The target was the protein-export chaperone SecB from Xenorhabdus: MLLHLKSAQKKLQIVNVLIRDGYFSVNPEIKVTFMDKILSENKTKPQSYEAVTLAHELSTDDDENHAYVFDFDVSVRVVKIKESKDEDIDEKDVIYMINAQFEAFYTSKEKLTEEEIKAFSKNNVTYHAWPYWREFVQSACSRMGTQPLQIPMFKLK

The starting binder was a 125-residue nanobody: EVQLVESGGGVVQPGGSLRLSCAASGFTVIDYLMSWVRQAPGKGPEWVSSIAGLPGRTLYADSVKGRFTISRDNSKNTLYLQMNSLRPEDTALYYCARDFLFKSGGKITVLADHSSQGTLVTVSS

Co-folded model of the target and the binder:
């Protein structure tokens, strides 16, 4: 595992991180102008998801140049915490949500093995893309006119 | 300990239906990309379908689009594959796998860290 990671880190050079899909939405029962009031009147918590879901080895016509695109899926939603502990959180409890899919593009002079791709996908792709996710969240909150949602720095799994 | 245990295989006539289940323990299915893979006699593994994210985003191989439906039940920590309009060429050992996809040369494979043993699906008249 560690040897495969170190090998992948030596091979891969990041080129860019671009967004493929991004959206945010407010619960349809809520007027956006009242979002901060609703947030102040309820106990809330964020729920999040992040994962690298696909590593795509692109075709090239040059044996010395290899290209890899990783898909990075991220989401966060802010949900009401119900007063009764017996009640599960459902879609009606979501106040707003922010979602994105990023593509992280890398090049390499050497072909990567499957073990190297697996090792690099565990943390490194997320680490490189995380600032773009944090910026997207900040931008979304600004557009909705709501207090910033703080996305913490990425910590290794 | 991470475990994936599948069930639901069997013999069915062409045009019939089967539902496969994959019960997970040691992790939460919604935190991972989960996949179904099949292996026909004398052939290599073939990626069938995957589900990932919140809400769940689904992906299907062209050979099964419109006939198979992947889903999961978070309360039971279980992955499902509903297989309809079955054909003889769907005959294979079906297993579930955790982790992500690798695409190269137009082919998609699963780079699984864990997979189940498999359940046999036979489609014959």
């Amino acid at each position: 595992m560690l040897l495969h990671l170190k090998s992948a880190q030596k091979k891969l050079q990041i080129v860019n991180v671009l967004i493929r899909d991004g959206y945010f939405s407010v619960n349809p029962e809520i007027k956006v102008t009242f979002m901060d009031k609703i947030l102040s009147e309820n106990k809330t918590k964020p729920q999040s998801y992040e994962a690298v879901t696909l590593a795509h080895e692109l075709s090239t016509d040059d044996d010395e140049n290899h290209a890899y695109v990783f898909d990075f899926d991220v989401s966060v939603r802010v949900v009401k915490i119900k007063e009764s502990k017996d009640e599960d959180i459902d879609e009606k409890d979501v106040i707003y949500m922010i979602n994105a899919q990023f593509e992280a593009f890398y090049t390499s002079k050497e072909k990567l093995t499957e073990e190297e791709i697996k090792a690099f996908s565990k943390n490194n792709v997320t680490y490189h893309a995380w600032p773009y996710w944090r910026e997207f969240v900040q931008s979304a909150c600004s557009r909705m006119g709501t207090q910033p949602l703080q996305i913490p720095m990425f910590k290794l799994k | 300990e991470v475990q994936l245990v599948e069930s639901g295989g069997g013999v069915v006539q062409p045009g019939g239906s089967l539902r496969l289940s994959c019960a997970a323990s040691g992790f939460t299915v919604i935190d991972y990309l989960m996949s179904w893979v099949r292996q026909a006699p004398g052939k290599g593994p073939e990626w069938v379908s995957s589900i990932a994210g919140l809400p769940g985003r689904t992906l299907y191989a062209d050979s099964v689009k419109g006939r198979f439906t992947i889903s999961r039940d978070n309360s039971k920590n279980t992955l499902y594959l509903q297989m309809n309009s079955l054909r003889p060429e769907d005959t294979a050992l079906y297993y579930c796998a955790r982790d992500f996809l690798f695409k190269s040369g137009g082919k998609i494979t699963v780079l699984a860290d864990h997979s189940s043993q498999g359940t046999l699906v036979t489609v014959s008249s």

The site comprised a strand spanning target Val52 to Glu57, neighbouring strands, and a helical face bearing Glu114, Ile117, Lys118 and Ser121. In the binder's third complementarity-determining region (CDR3), Leu101 and Lys103 formed backbone hydrogen bonds with that strand, while Phe100 and Phe102 lay against both strand and helix. Numbering is sequential along each chain and follows no antibody scheme. All structures and outcomes were computed, and none was measured experimentally. Each variant was compared with the baseline, the best design up to that point.

## Variant 1

Predicted affinity after Arg57His in CDR2 and Phe102Arg in CDR3 stood far below that of the baseline, and both were discarded. Binder Arg57 had formed a salt bridge with target Asp73, and Phe102 had contacted target Ala55, Glu57 and Ile117. The variant could not be placed reliably, but losing the ion pair or introducing charge into a partly nonpolar patch could each have contributed.

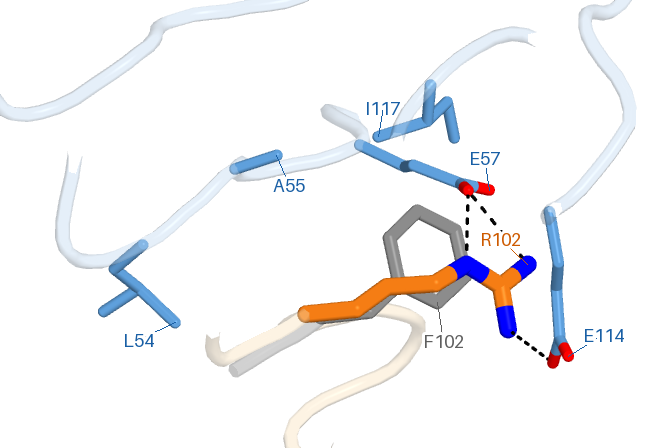
Phe102Arg near target Ala55, Glu57 and Ile117, with the old side chain in gray, the new one in orange and target residues in blue. Each close-up shows one of several predicted models, with close polar atoms joined by dashes; the discussion ignores those that don't recur across predictions.

## Variant 2

For Leu101Phe and Asp113Glu, both in CDR3, modelled binding was far lower, and neither was kept. Leu101 had paired with the backbone of target Thr53 and Ala55 and rested against target Leu54, whereas Asp113 had only grazed target Lys118. No dependable pose emerged. A bulky ring may have disturbed the strand pairing, although that mutation was not isolated.

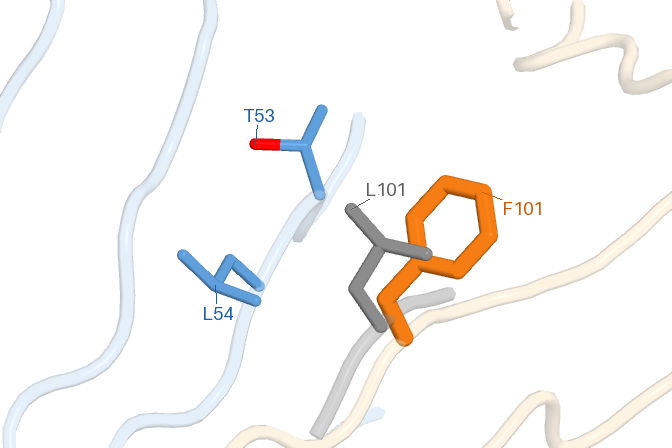
Leu101Phe beside target Thr53 and Leu54.

## Variant 3

Pro55Leu in CDR2 with Lys103Gln in CDR3 was predicted to be a probably neutral change, so the baseline stood. Pro55 had skimmed target Tyr23; Leu55 reached target Met97, and binder Leu54 gained contact with target Ser75 and Arg77. Gln103 hydrogen-bonded to target His56, where lysine had packed, and retained the backbone bonds to target Ala55 and Glu57, which evidently did not require lysine.

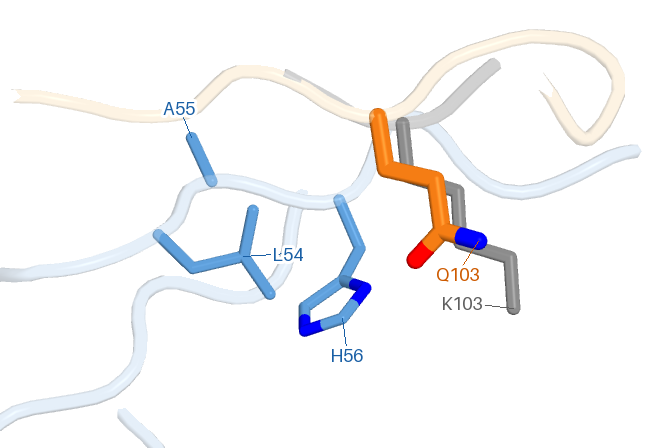
Lys103Gln beside target Ala55 and His56.

## Variant 4

Per the model, Pro55Glu with the CDR3 mutation Thr109Lys probably enhanced recognition of SecB, and this variant became the baseline. Glu55 hydrogen-bonded to target Tyr23 and lay against Met97, while binder Leu54 again reached target Ser75 and Arg77. Lys109 formed a salt bridge with target Glu114, where threonine had lacked a steady partner. Because similar CDR2 packing had brought no gain in variant 3, the new polar interactions were the likelier explanation.

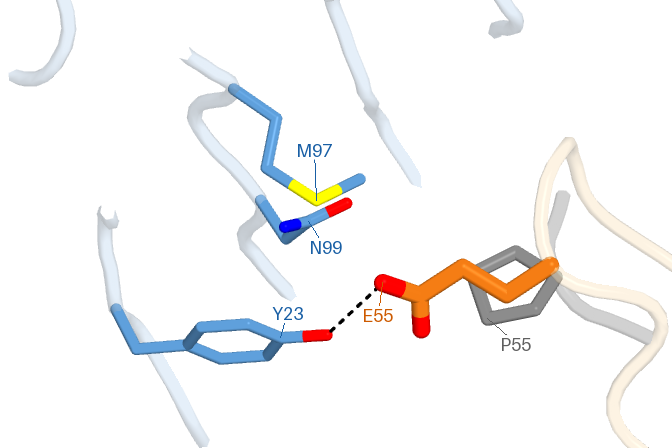
Pro55Glu with target Tyr23, Met97 and Asn99.

## Variant 5

Computed affinity after Leu33Val in CDR1 and Ser104Asp in CDR3 fell below that of the baseline, and the pair was dropped. Val33 preserved leucine's contact with target Thr53. Asp104, however, lost serine's hydrogen bond to target Glu57 and scarcely reached that residue, plausibly because the carboxylates repelled each other. Binder Phe100 also lost contact with target Ala55.

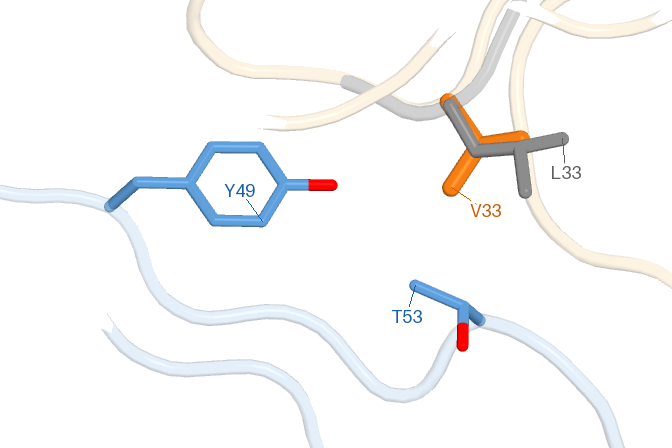
Leu33Val near target Tyr49 and Thr53.

## Variant 6

For Thr28Ala in CDR1 and Ala112Pro in CDR3, predicted binding was higher, and both were carried forward. Position 28 had no persistent target contact before or after. Pro112 kept alanine's backbone hydrogen bond to target Lys118, binder Leu111 gained one to the same residue, and Phe100 reached target Val52. Proline may have restrained the loop favourably, but the mutations' effects were not separated.

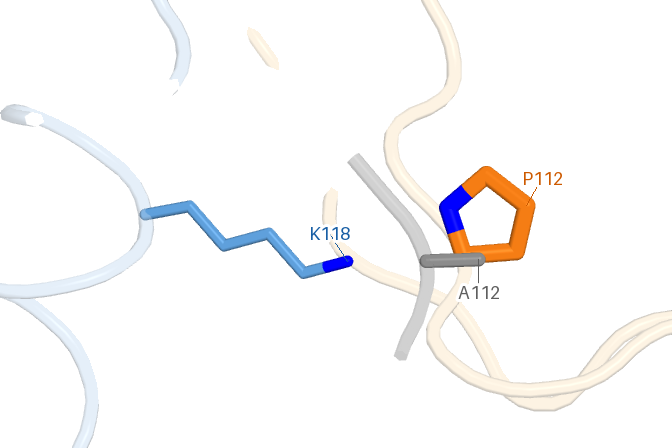
Ala112Pro beside target Lys118.

## Variant 7

Ala52Gly in CDR2 with Phe100Met in CDR3 was modelled as probably a better binder and became the baseline. Position 52 still only brushed target Tyr49, but the backbone of binder Gly53 now hydrogen-bonded to that tyrosine, and binder Leu54 reached target Val76. Met100 kept the ring's contacts with target Val52, Thr53, Ala55 and Ser121 while giving up target Leu54 and Ile117. Glycine's backbone freedom or methionine's flexibility may have improved the fit.

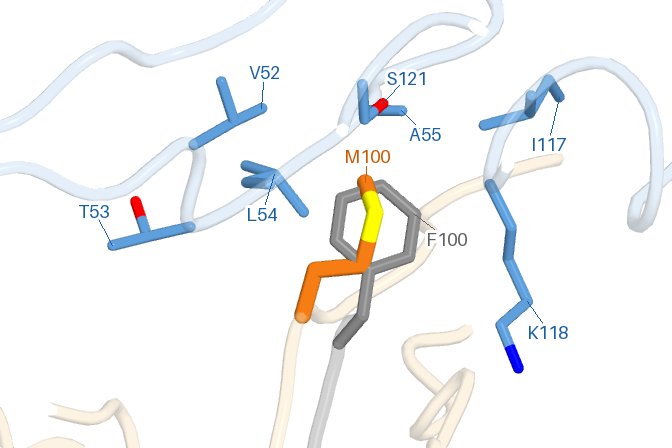
Phe100Met among target Val52 to Ala55, Ile117, Lys118 and Ser121.

## Variant 8

According to the model, Phe102Gly with Asp113Gly probably impaired recognition severely, and the baseline was retained. No credible bound arrangement was found. Asp113 had been marginal to target Lys118, so removal of the ring covering target Ala55, Glu57 and Ile117 seemed the likelier cause, although the glycines could also have loosened CDR3.

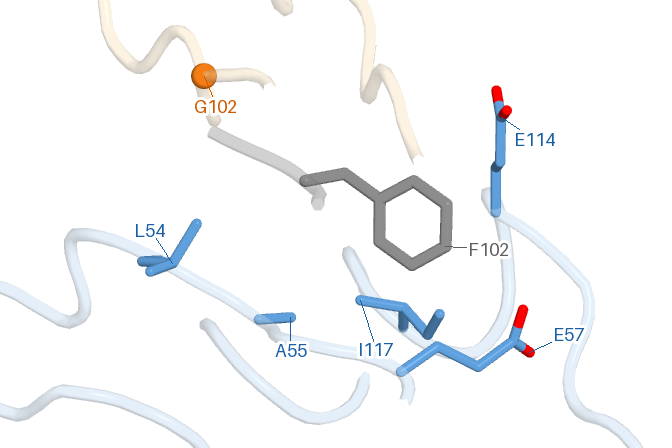
Phe102Gly, superimposed on the earlier design's pose, with target Ala55, Glu57 and Ile117.

## Variant 9

Expected affinity after Gly53Leu in CDR2 and Asp99Tyr in CDR3 lay far below that of the baseline, and neither was adopted. Gly53 had bonded through its backbone to target Tyr49, and Asp99 had lightly touched target Lys118. Either larger side chain might have crowded the interface or reshaped its loop, but without a trustworthy pose the cause remained unresolved.

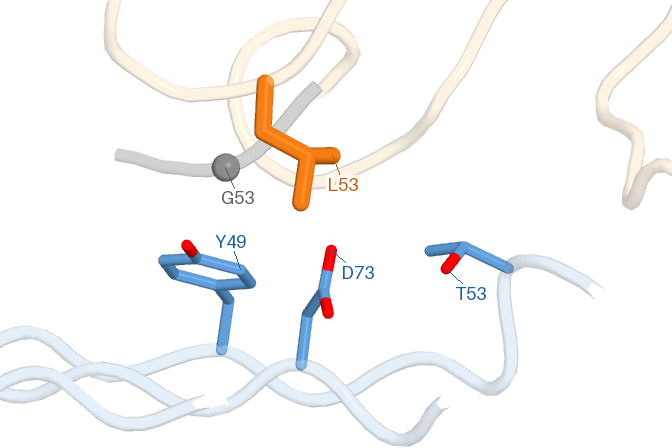
Gly53Leu near target Tyr49, Thr53 and Asp73.

## Variant 10

For the reversion Gly52Ala combined with Asp99Leu, computed binding was lower, leaving the baseline in place. Ala52 remained at the fringe of target Tyr49, but Gly53 lost its hydrogen bond there. Leu99 lacked aspartate's slight contact with target Lys118, and adjacent Met100 exchanged target Val52 and Thr53 for target Leu54, suggesting a less favourable seating of CDR3.

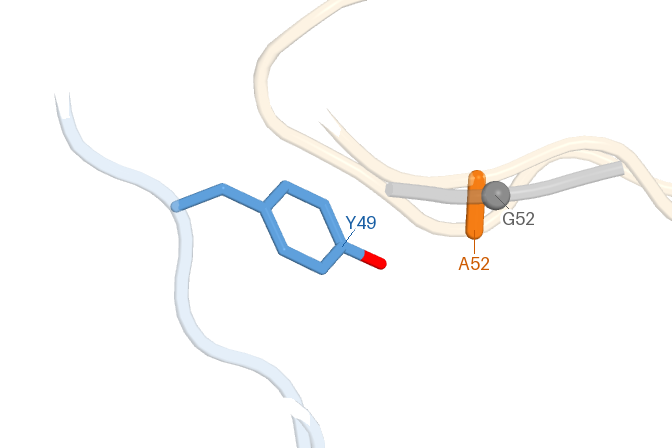
Gly52Ala beside target Tyr49.

## Variant 11

The paired reversions Gly52Ala and Pro112Ala were computed to be probably neutral and were not retained. The bond from Gly53 to target Tyr49 disappeared again, while Ala112 maintained the backbone bond to target Lys118. Neither the Tyr49 bond nor proline therefore appeared essential, which pointed to Asp99Leu as the likelier liability in variant 10.

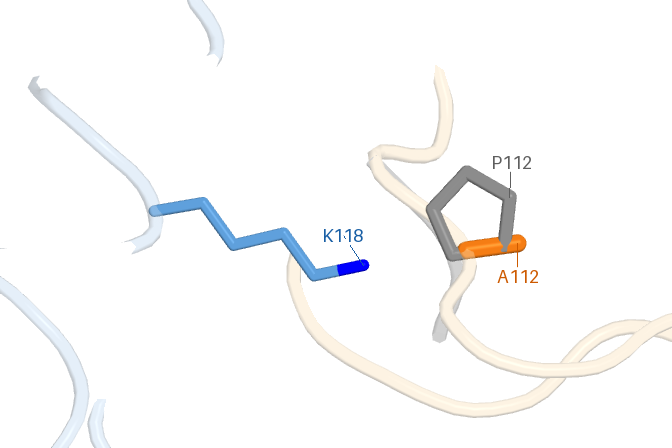
Pro112Ala beside target Lys118.

## Variant 12

Per the model, Asp31Lys in CDR1 with Leu54Phe in CDR2 probably left recognition intact, and the baseline was unchanged. Asp31 had grazed target Ser48 and Tyr49, whereas Lys31 hydrogen-bonded to the Ser48 backbone. Phe54 kept leucine's contacts with target Gln47, Ser48, Tyr49, Ser75 and Arg77 but lost Val76. This patch apparently accommodated a ring, with no net benefit from the pair.

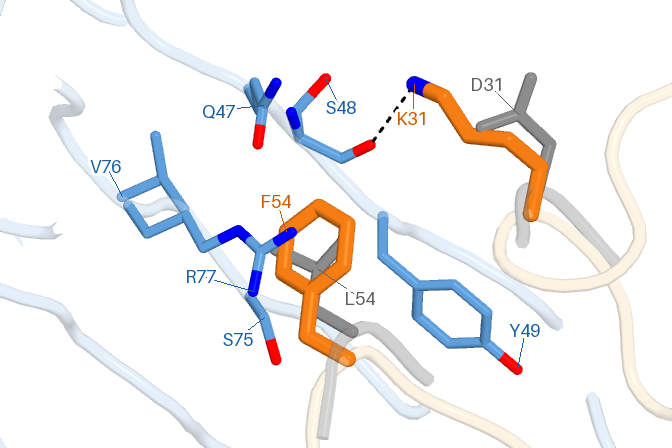
Leu54Phe and Asp31Lys with target Gln47 to Tyr49 and Ser75 to Arg77.

## Variant 13

Predicted affinity after Phe102Asn and Pro112Asp dropped far below that of the baseline, and both were rejected. The complex could not be modelled with confidence. Small, polar asparagine was presumably a poor substitute for the ring against target Ala55 and Ile117, consistent with the earlier arginine and glycine variants. Asp112 might also have disturbed the backbone bond to target Lys118.

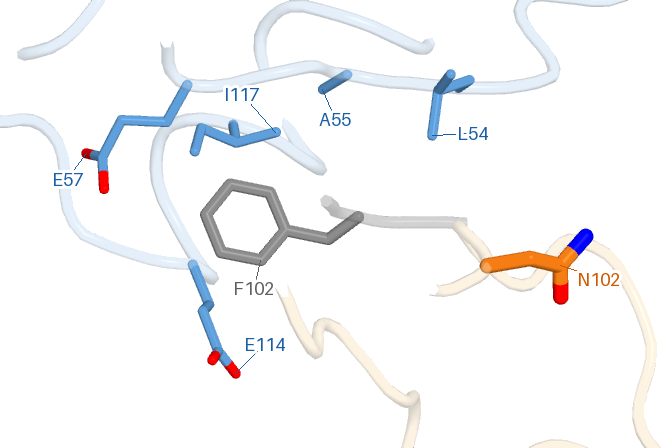
Phe102Asn, superimposed on the earlier design's pose, with target Ala55, Glu57 and Ile117.

## Variant 14

For Leu101Ile and Ser104His, modelled binding was lower, and the pair was set aside. Ile101 preserved both the strand pairing and the contact with target Leu54, which Met100 now also touched. His104 lay against target Glu57 without serine's hydrogen bond. The same bond had been lost in variant 5, suggesting that the small hydroxyl mattered, though a cost from isoleucine's branching was not excluded.

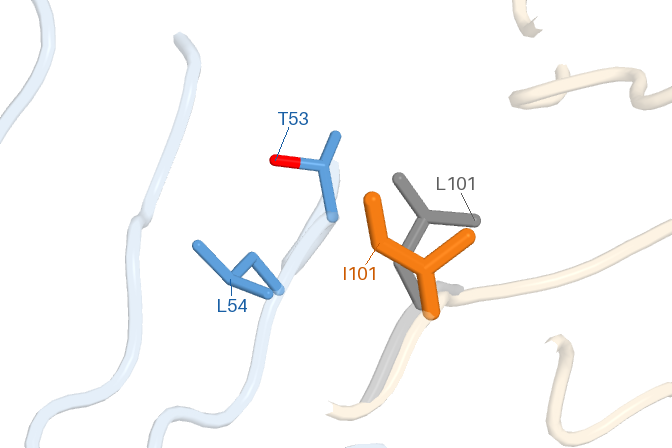
Leu101Ile beside target Thr53 and Leu54.

## Variant 15

Asp31Met with Leu54Tyr was predicted to make probably little difference, and the baseline was kept. Like aspartate, Met31 only skimmed target Ser48 and Tyr49. Tyr54 covered the same patch as phenylalanine had, again missing target Val76, and added a hydrogen bond to the Ser48 backbone. Binder Asp99 gained a salt bridge with target Lys118. The contacts did not explain why these additions brought no advantage.

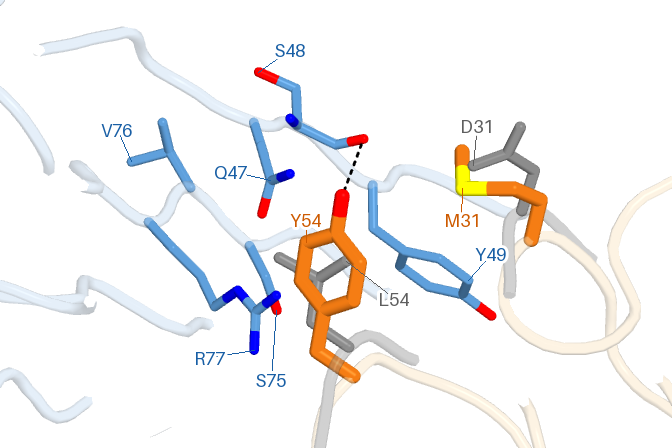
Leu54Tyr and Asp31Met with target Gln47 to Tyr49 and Ser75 to Arg77.

## Final design and site preferences

The best design was variant 7, whose predicted binding far exceeded that of the starting nanobody. It carried Thr28Ala, Ala52Gly, Pro55Glu, Phe100Met, Thr109Lys and Ala112Pro: EVQLVESGGGVVQPGGSLRLSCAASGFAVIDYLMSWVRQAPGKGPEWVSSIGGLEGRTLYADSVKGRFTISRDNSKNTLYLQMNSLRPEDTALYYCARDMLFKSGGKIKVLPDHSSQGTLVTVSS

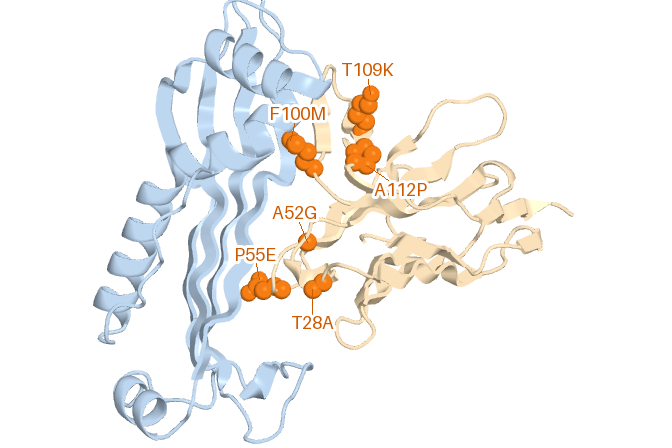
The final complex, with the target in pale blue, the binder in pale orange and side chains that differ from the start as orange spheres.

The predictions favoured a CDR3 whose backbone paired with target Thr53, Ala55 and Glu57 through positions 101 and 103. Around this pairing, they favoured nonpolar Met100 and Leu101, an aromatic Phe102 spanning strand and helix, and a small hydrogen-bond donor at 104. On the helix, the preferred design placed a cation at 109 beside target Glu114 and the backbone of 112 against target Lys118. In CDR2, it combined a small residue at 52, glycine at 53, a large aliphatic or aromatic side chain at 54, and an acceptor at 55 for target Tyr23.

The predictions disfavoured variants that replaced Phe102 with a charged, polar or minimal residue, exchanged Leu101 for phenylalanine or isoleucine, removed the Ser104 hydroxyl, or put bulky nonpolar groups at 53 or 99. Because every variant carried two mutations, these single-position preferences remained inferences.